Mutating a nanobody against an Hpt domain

A single threonine, on a helix of an Hpt domain-containing protein from Nitrospira sp., is where the framework, CDR2 and CDR3 of the starting nanobody converge on their target. The structures and the effects on binding described here are all computational calls, and none is measured.

Target: MSDMAPVTSSCGAGPIVVLVDSAFEPLIPKFMANRNKELATMTEALATSDFATIRQLAHGMKGVSGSYGFHAMTTIAGRMEEAAKVANGTSIRQDLLELASYLTRVEITYE

Starting nanobody: EVQLVESGGGLVQAGGSLRLSCVASGIPLSKHIMAWYRQPPGNERDWVATIAVELTVYADSVKGRFTVSRDNAKNTLYLQMNSLEPEDTATYYCWDNQNMIWGQGTLVTVSS

The two are predicted to dock like this:
């Protein structure tokens, strides 16, 4: 039984499929807009070493993304929250790069 | 009305360079998450690069050869493509992740 999961830092070109309950479809534009704003805010916060802001936003992103079925986002945000707790700016930057590619590559399928 | 218009595509020899432009109208692009995609002939659209604030991230196949940038004063997103290979032949599209809109595309053909 293999428990290796090699999806921790992929920069491939293919779509990232997310299955979302169709009841959430009207909420998805605002959900995504909020995630885009959070990415921008955390990116600016990293430039000024404001790890408290990054920790708070990553914590919130982790909580809300799982409810909508965006499980990879939950994983990225969780790593970023932990990195912010120890002021690991290098790790946070890598997580923000992964999040940026994720947000533009995600393809939503409603079910 | 919000529109994205790509330009700068054309025929280029392998090893050459091109710069693509994506001009937005109807919206300011500053702080938008923007991306470049490409669709090779007969294939699906593939992600190329994303720009978010000052962060830039690239697909492995173009890393080190392509650079995305934006000029907020001109409301324009750029893709500088260097060391072009025949495998880069595609229609290139820009994408605004906030408005969820595509441009019309610009064709790049790389010949050997």

Residues are numbered sequentially along each chain, without an antibody numbering scheme. The threonine is target T104, which receives hydrogen bonds from binder Y37 and T50. The site also spans target helices around N36 to E44 and R93 to R105, and a loop from S10 to A13. Each round mutates the binder in the current lead, the best design so far, beginning with the starting nanobody.

1. Would V57Y, in CDR2, leave the nanobody binding any differently from the current lead? Result: Yes, far more weakly, by prediction. Binder V57 rests against target S101, while the tyrosine variant cannot be placed on the target with confidence. A large aromatic ring may not fit beside this helix, though there is no reliable structure to confirm that. Valine stays.

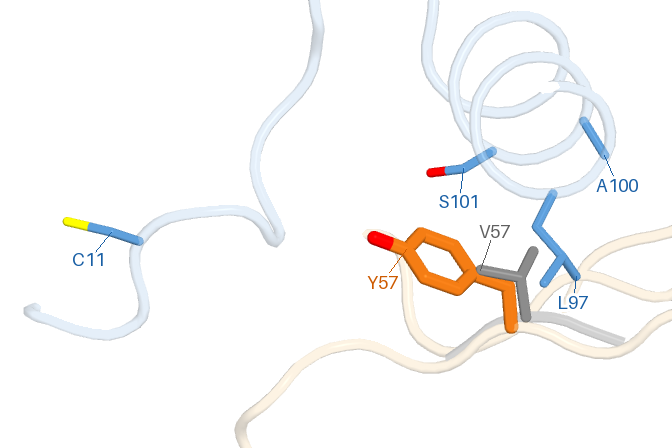
V57Y near target C11, L97, A100 and S101, with the old side chain gray, the new one orange and target residues blue, as in every close-up. In every panel, a dashed line is a polar contact in that particular model; the text follows the consensus of the predictions, so the two can differ.

2. Is the CDR1 variant I33Q worth synthesizing for tighter binding? Result: No, it is predicted to bind much worse. Binder I33 lies against target N36 and L39, and with glutamine no trustworthy complex emerges. A polar amide is plausibly a poor replacement for a branched hydrocarbon next to a leucine. Isoleucine is kept.

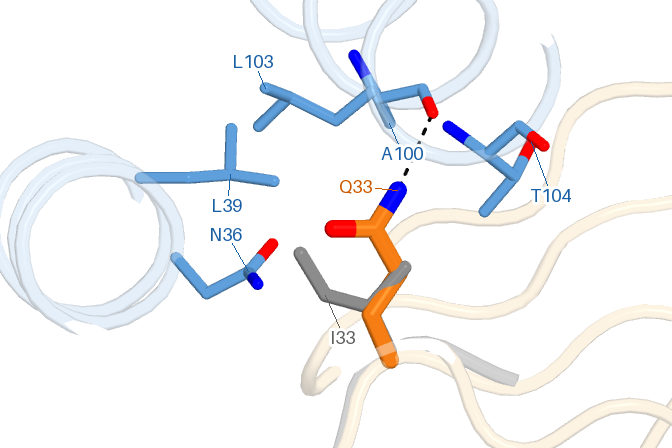
I33Q with target N36, L39, A100, L103 and T104.

3. Can I order L55F, in CDR2, without worrying about losing binding? Result: No, predicted binding drops sharply. Binder L55 nestles against target T43, L96 and L97. Phenylalanine keeps these and adds R93, but binder W47, T50 and A52 lose touch with target S101, A100 and L39, respectively. The ring may prop neighboring residues away from the surface. Leucine remains.

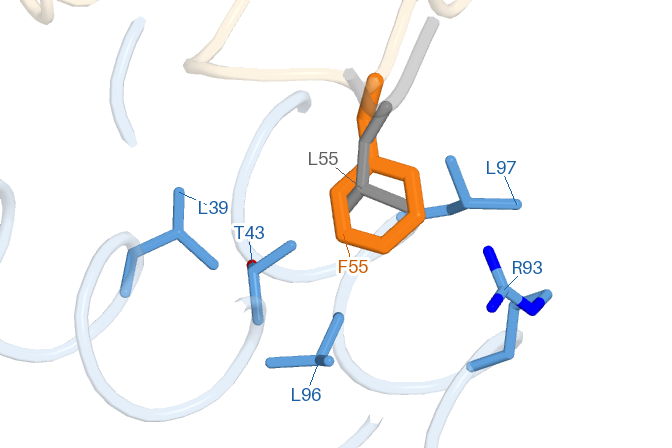
L55F with target L39, T43, R93, L96 and L97.

4. Would V57M, in CDR2, change how the nanobody binds? Result: Yes, it is expected to bind more weakly. Methionine reaches beyond valine's partner, target S101, to L97 and A100. Meanwhile binder W47 loses target S101 and binder A52 loses target L39, although contacts appear elsewhere. Together with tyrosine, this suggests that position 57 suits a compact side chain. The starting design is still the current lead.

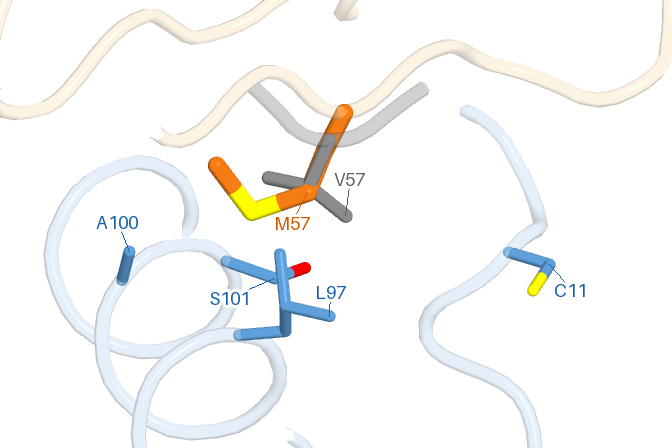
V57M with target C11, L97, A100 and S101.

5. Is M100R, in CDR3, worth making if the goal is tighter binding? Result: Yes, it is predicted to bind better. Binder M100 has no consistent partner on the target, and arginine only grazes target V106. The salt bridge from binder K31 to target E44 and the contact from binder A52 to target L39 both disappear, so the contacts do not explain the gain. M100R joins the current lead.

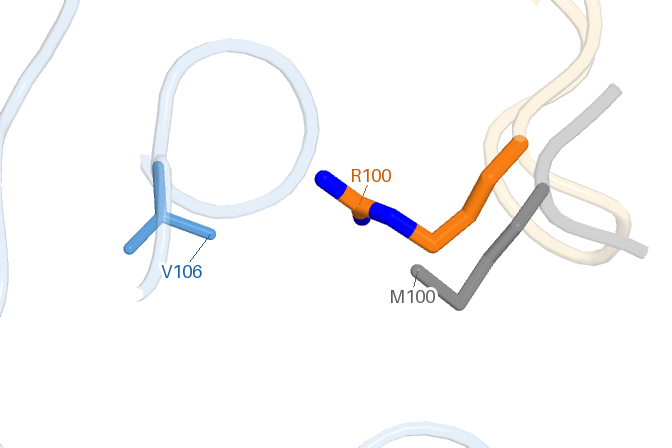
M100R beside target V106.

6. Can I order the CDR3 mutation N97L and count on keeping binding? Result: No, computed binding falls steeply. Binder N97 hydrogen-bonds to the backbone of target L103 and touches T104. Leucine lies against target N36 and L103, but its side chain cannot form hydrogen bonds. New contacts from binder I33 and Q98 do not compensate, which suggests that this spot needs the polar amide. Asparagine stays.

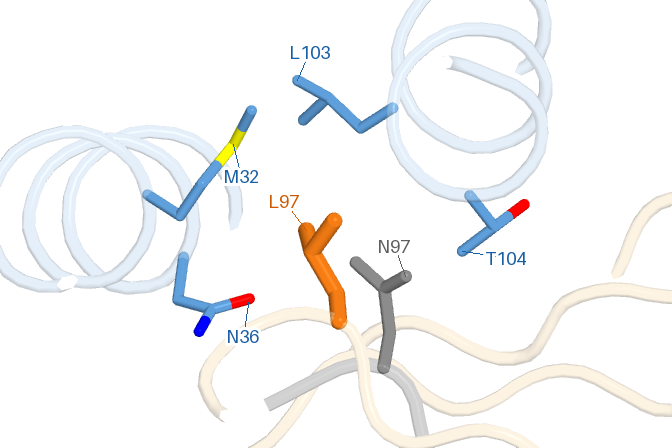
N97L with target M32, N36, L103 and T104.

7. Would Q98N, in CDR3, bind any differently from the current lead? Result: Yes, more strongly, according to the prediction. Binder Q98 leans on target N36, whereas asparagine, the same amide on a chain one carbon shorter, just brushes it. No new contact accounts for the improvement, although a shorter side chain may be easier to accommodate. Q98N is carried forward alongside M100R.

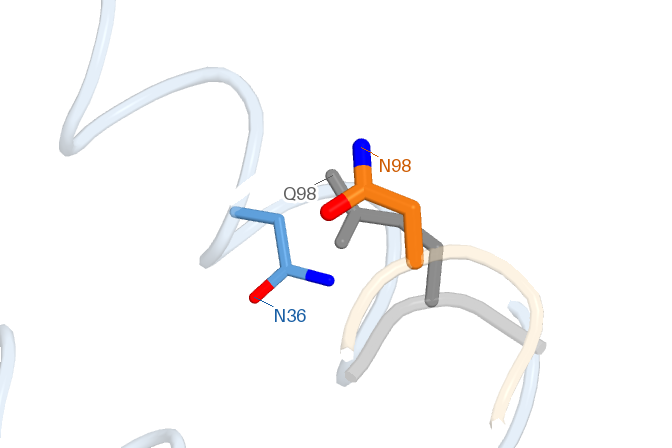
Q98N beside target N36.

8. Is N98L, at the same CDR3 position, worth synthesizing? Result: No, it is expected to bind worse. Leucine replaces asparagine's light touch on target N36 with packing across A33, N36 and K37. That patch is largely polar, so covering it with hydrocarbon may bring little reward. The current lead keeps N98.

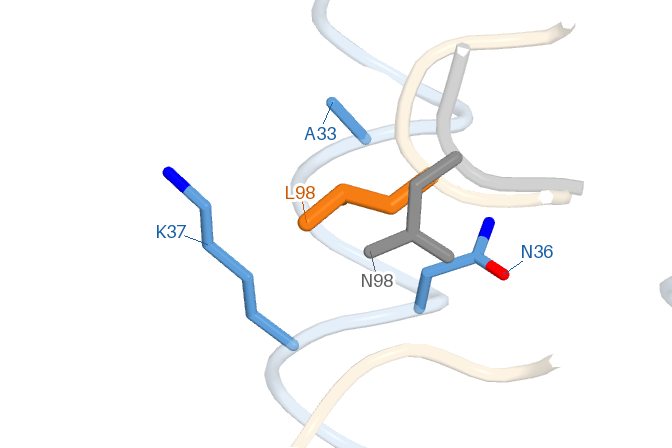
N98L with target A33, N36 and K37.

9. Can I order I33K, in CDR1, without putting binding at risk? Result: No, a large loss is predicted. Isoleucine's packing against target N36 and L39 gives way to a variant with no dependable binding position. Lysine would bring a charge up against a hydrophobic leucine. Since glutamine fares similarly, binder position 33 probably needs a nonpolar side chain, and I33 stays.

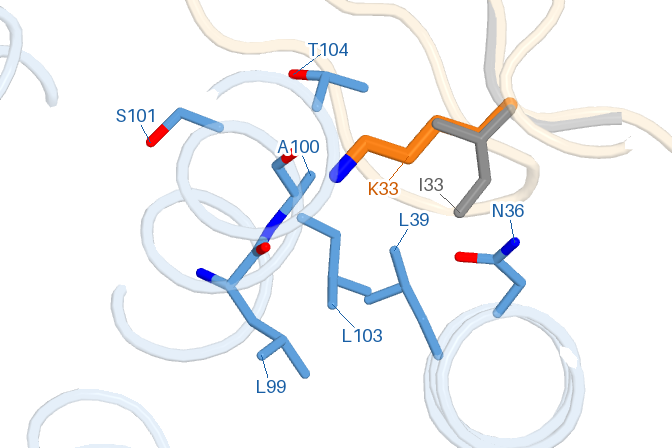
I33K, laid onto the earlier design's pose, with target N36, L39, L99, A100, S101, L103 and T104.

10. Would A52V, in CDR2, alter binding? Result: Yes, the modelled binding is stronger. Binder A52 touches target L39, and valine reaches both L39 and A40, plausibly filling spare room on this nonpolar patch. Around target T104, binder Y37 gains packing as A35 and N97 lose it. A52V joins M100R and Q98N in the current lead.

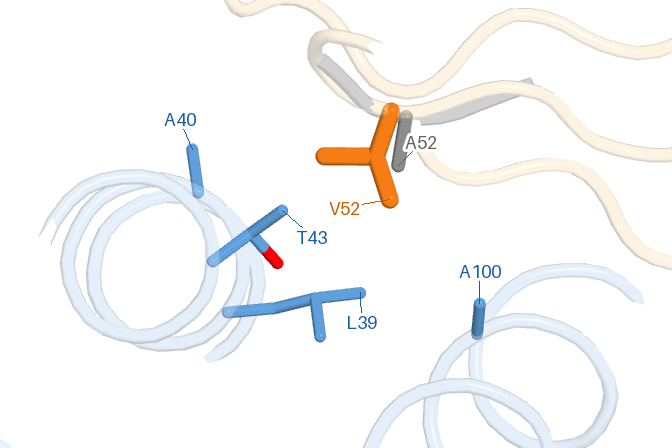
A52V with target L39, A40, T43 and A100.

11. Is the CDR3 variant N98F worth making for a tighter grip? Result: No, the prediction is for weaker binding. Asparagine contacts only target N36, while phenylalanine spreads over A33, N36 and K37. The backbone hydrogen bond from binder N97 to target N36 is lost. As with leucine, a wider hydrophobic footprint seems a poor match here. N98 remains.

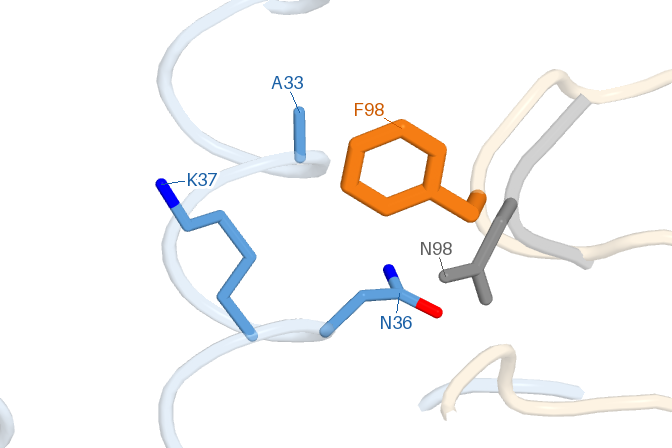
N98F with target A33, N36 and K37.

12. Can I order N98K, in CDR3, without worrying about binding? Result: No, binding is expected to drop. Lysine only skims target N36, where asparagine sits against it, and binder N97 loses hydrogen bonds to target N36 and the L103 backbone. With glutamine, leucine and phenylalanine also trailing asparagine, position 98 appears to prefer a short, neutral, polar residue. The current lead is unchanged.

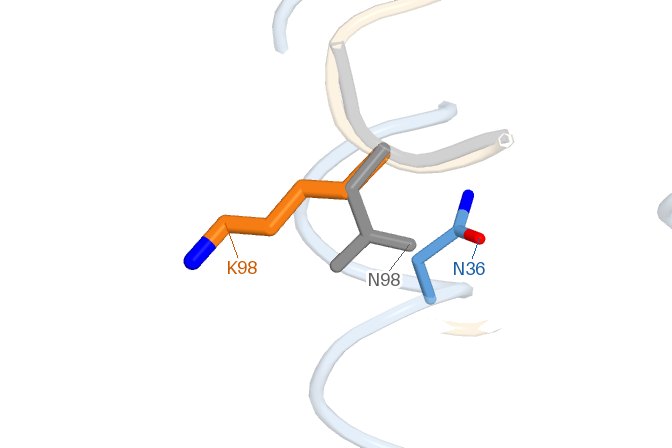
N98K beside target N36.

13. Would V52L, in CDR2, bind differently from the current lead? Result: Yes, more weakly, as computed. Leucine keeps valine's contact with target L39, gives up A40 and extends to T43, L96 and A100. Binder V53 loses target E44, and binder N97 loses its bond to the target L103 backbone. Alanine may underfill this space and leucine overfill it. Valine stays.

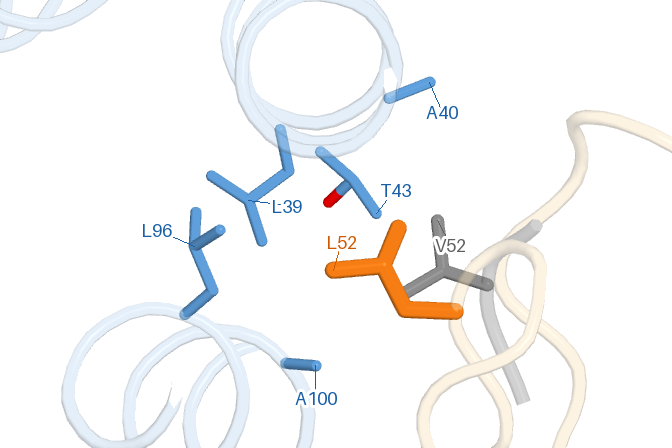
V52L with target L39, A40, T43, L96 and A100.

14. Is K31E, in CDR1, worth synthesizing for tighter binding? Result: Probably not, as predicted binding looks unchanged. Binder K31 forms a salt bridge with target E44, while glutamate makes no lasting contact. Even this charge reversal is tolerated, suggesting that the bridge contributes little. Binder N97 also loses hydrogen bonds to target N36 and L103 without an evident penalty. K31 is retained.

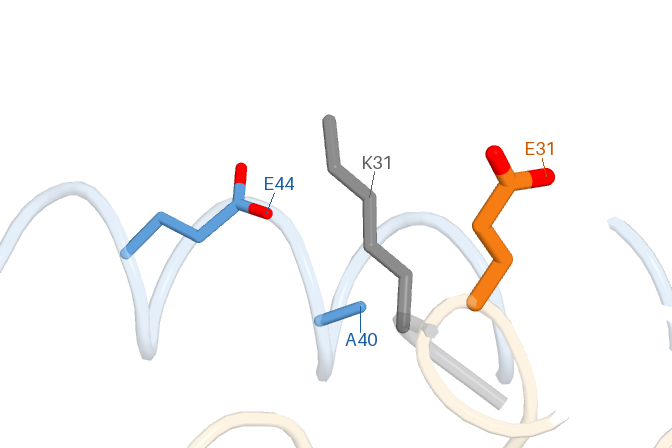
K31E with target A40 and E44.

15. Can I order A59V, in CDR2, without sacrificing binding? Result: Yes, predicted binding holds steady. Binder A59 scarcely reaches target A13, whereas valine settles against G12 and A13. The backbone hydrogen bond from binder N97 to target N36 drops out. Extra packing on this target loop appears to add little, and alanine stays.

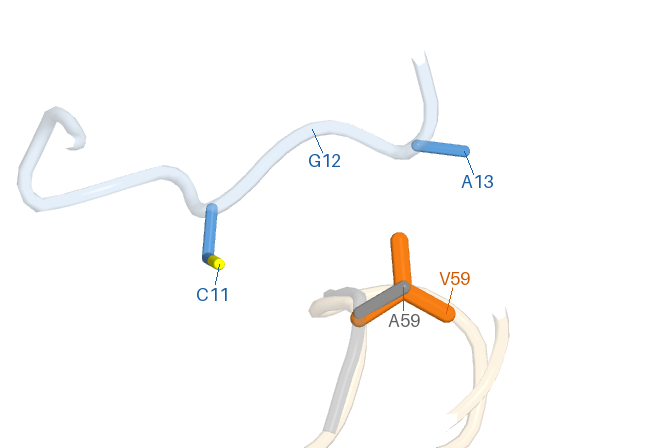
A59V with target C11, G12 and A13.

16. Would N97D, in CDR3, make a difference to binding? Result: Yes, it is predicted to be far weaker. Aspartate keeps asparagine's hydrogen bonds to target N36 and touches T104, but loses the bond to the L103 backbone. Binder K31 also parts from target E44. Like leucine, aspartate lacks a side-chain donor for a backbone carbonyl, and it adds a charge. The amide therefore seems important, though the L103 bond alone cannot be the explanation, since K31E loses it harmlessly. N97 remains.

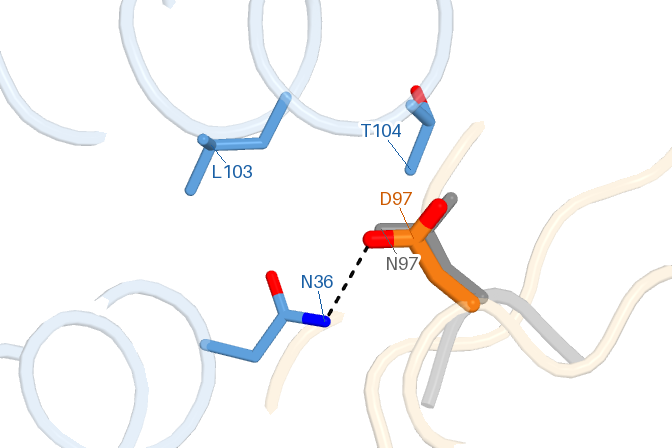
N97D with target N36, L103 and T104.

17. Is the CDR2 variant V53L worth making to tighten binding? Result: Probably not, since computed binding is about the same. Valine and leucine both lie against target A40, T43 and E44. The extra carbon finds no new partner, suggesting that this position has room to spare but little to gain from it. The current lead keeps V53.

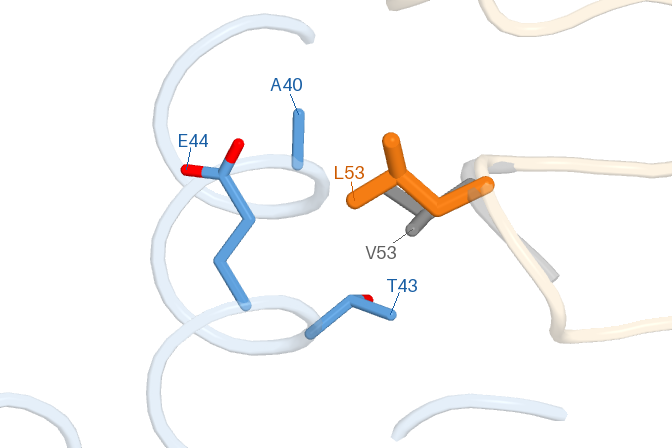
V53L with target A40, T43 and E44.

18. Can I order E54N, in CDR2, without worrying about losing binding? Result: Yes, binding is expected to stay level. Binder E54, which pairs with target R93 in the starting design, has no stable partner in the current lead, and asparagine merely brushes target T43. The charge seems dispensable here. E54 is kept.

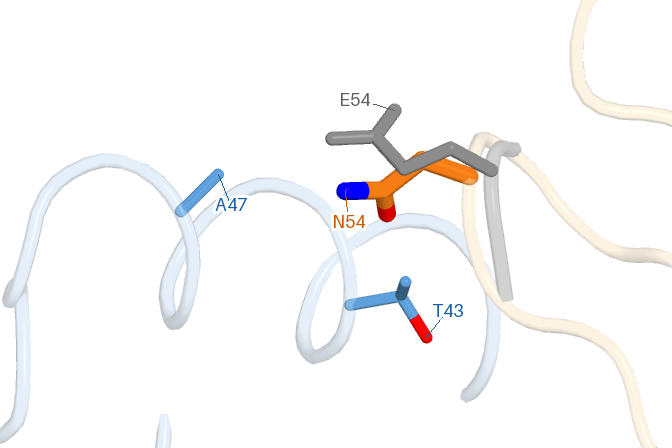
E54N with target T43 and A47.

The best design overall carries A52V, Q98N and M100R. It is predicted to bind far better than the starting nanobody, and its modelled interface is confident.

Final nanobody: EVQLVESGGGLVQAGGSLRLSCVASGIPLSKHIMAWYRQPPGNERDWVATIVVELTVYADSVKGRFTVSRDNAKNTLYLQMNSLEPEDTATYYCWDNNNRIWGQGTLVTVSS

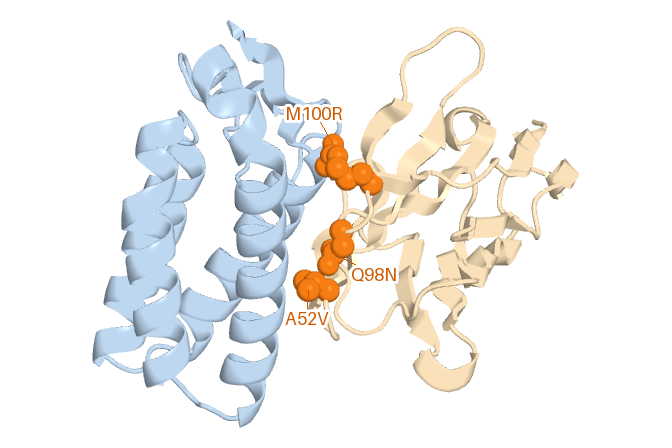
The whole final complex, with the target pale blue, the binder pale orange and the side chains that differ from the start as orange spheres.

What does this target want from a binder? The predictions favor nonpolar side chains of closely matched size along its helices: binder I33 against target N36 and L39, V52 against L39 and A40, L55 against R93, L96 and L97, and V57 against L97 and S101. Binder Y37 and T50 hydrogen-bond to target T104, and binder W47 links that helix to the loop at target A13, although these three positions are untested.

In CDR3, the predictions favor asparagine at 97, bonding to target N36 and the L103 backbone, a short neutral amide at 98, and arginine over methionine at 100, for reasons the contacts leave open. Binder positions 31, 53, 54 and 59 tolerate the mutations tried, with no predicted gain. The predictions argue against polar or charged residues at binder 33, extra bulk beyond valine at 52 and 57 or leucine at 55, loss of the amide at 97, and long or hydrophobic side chains at 98.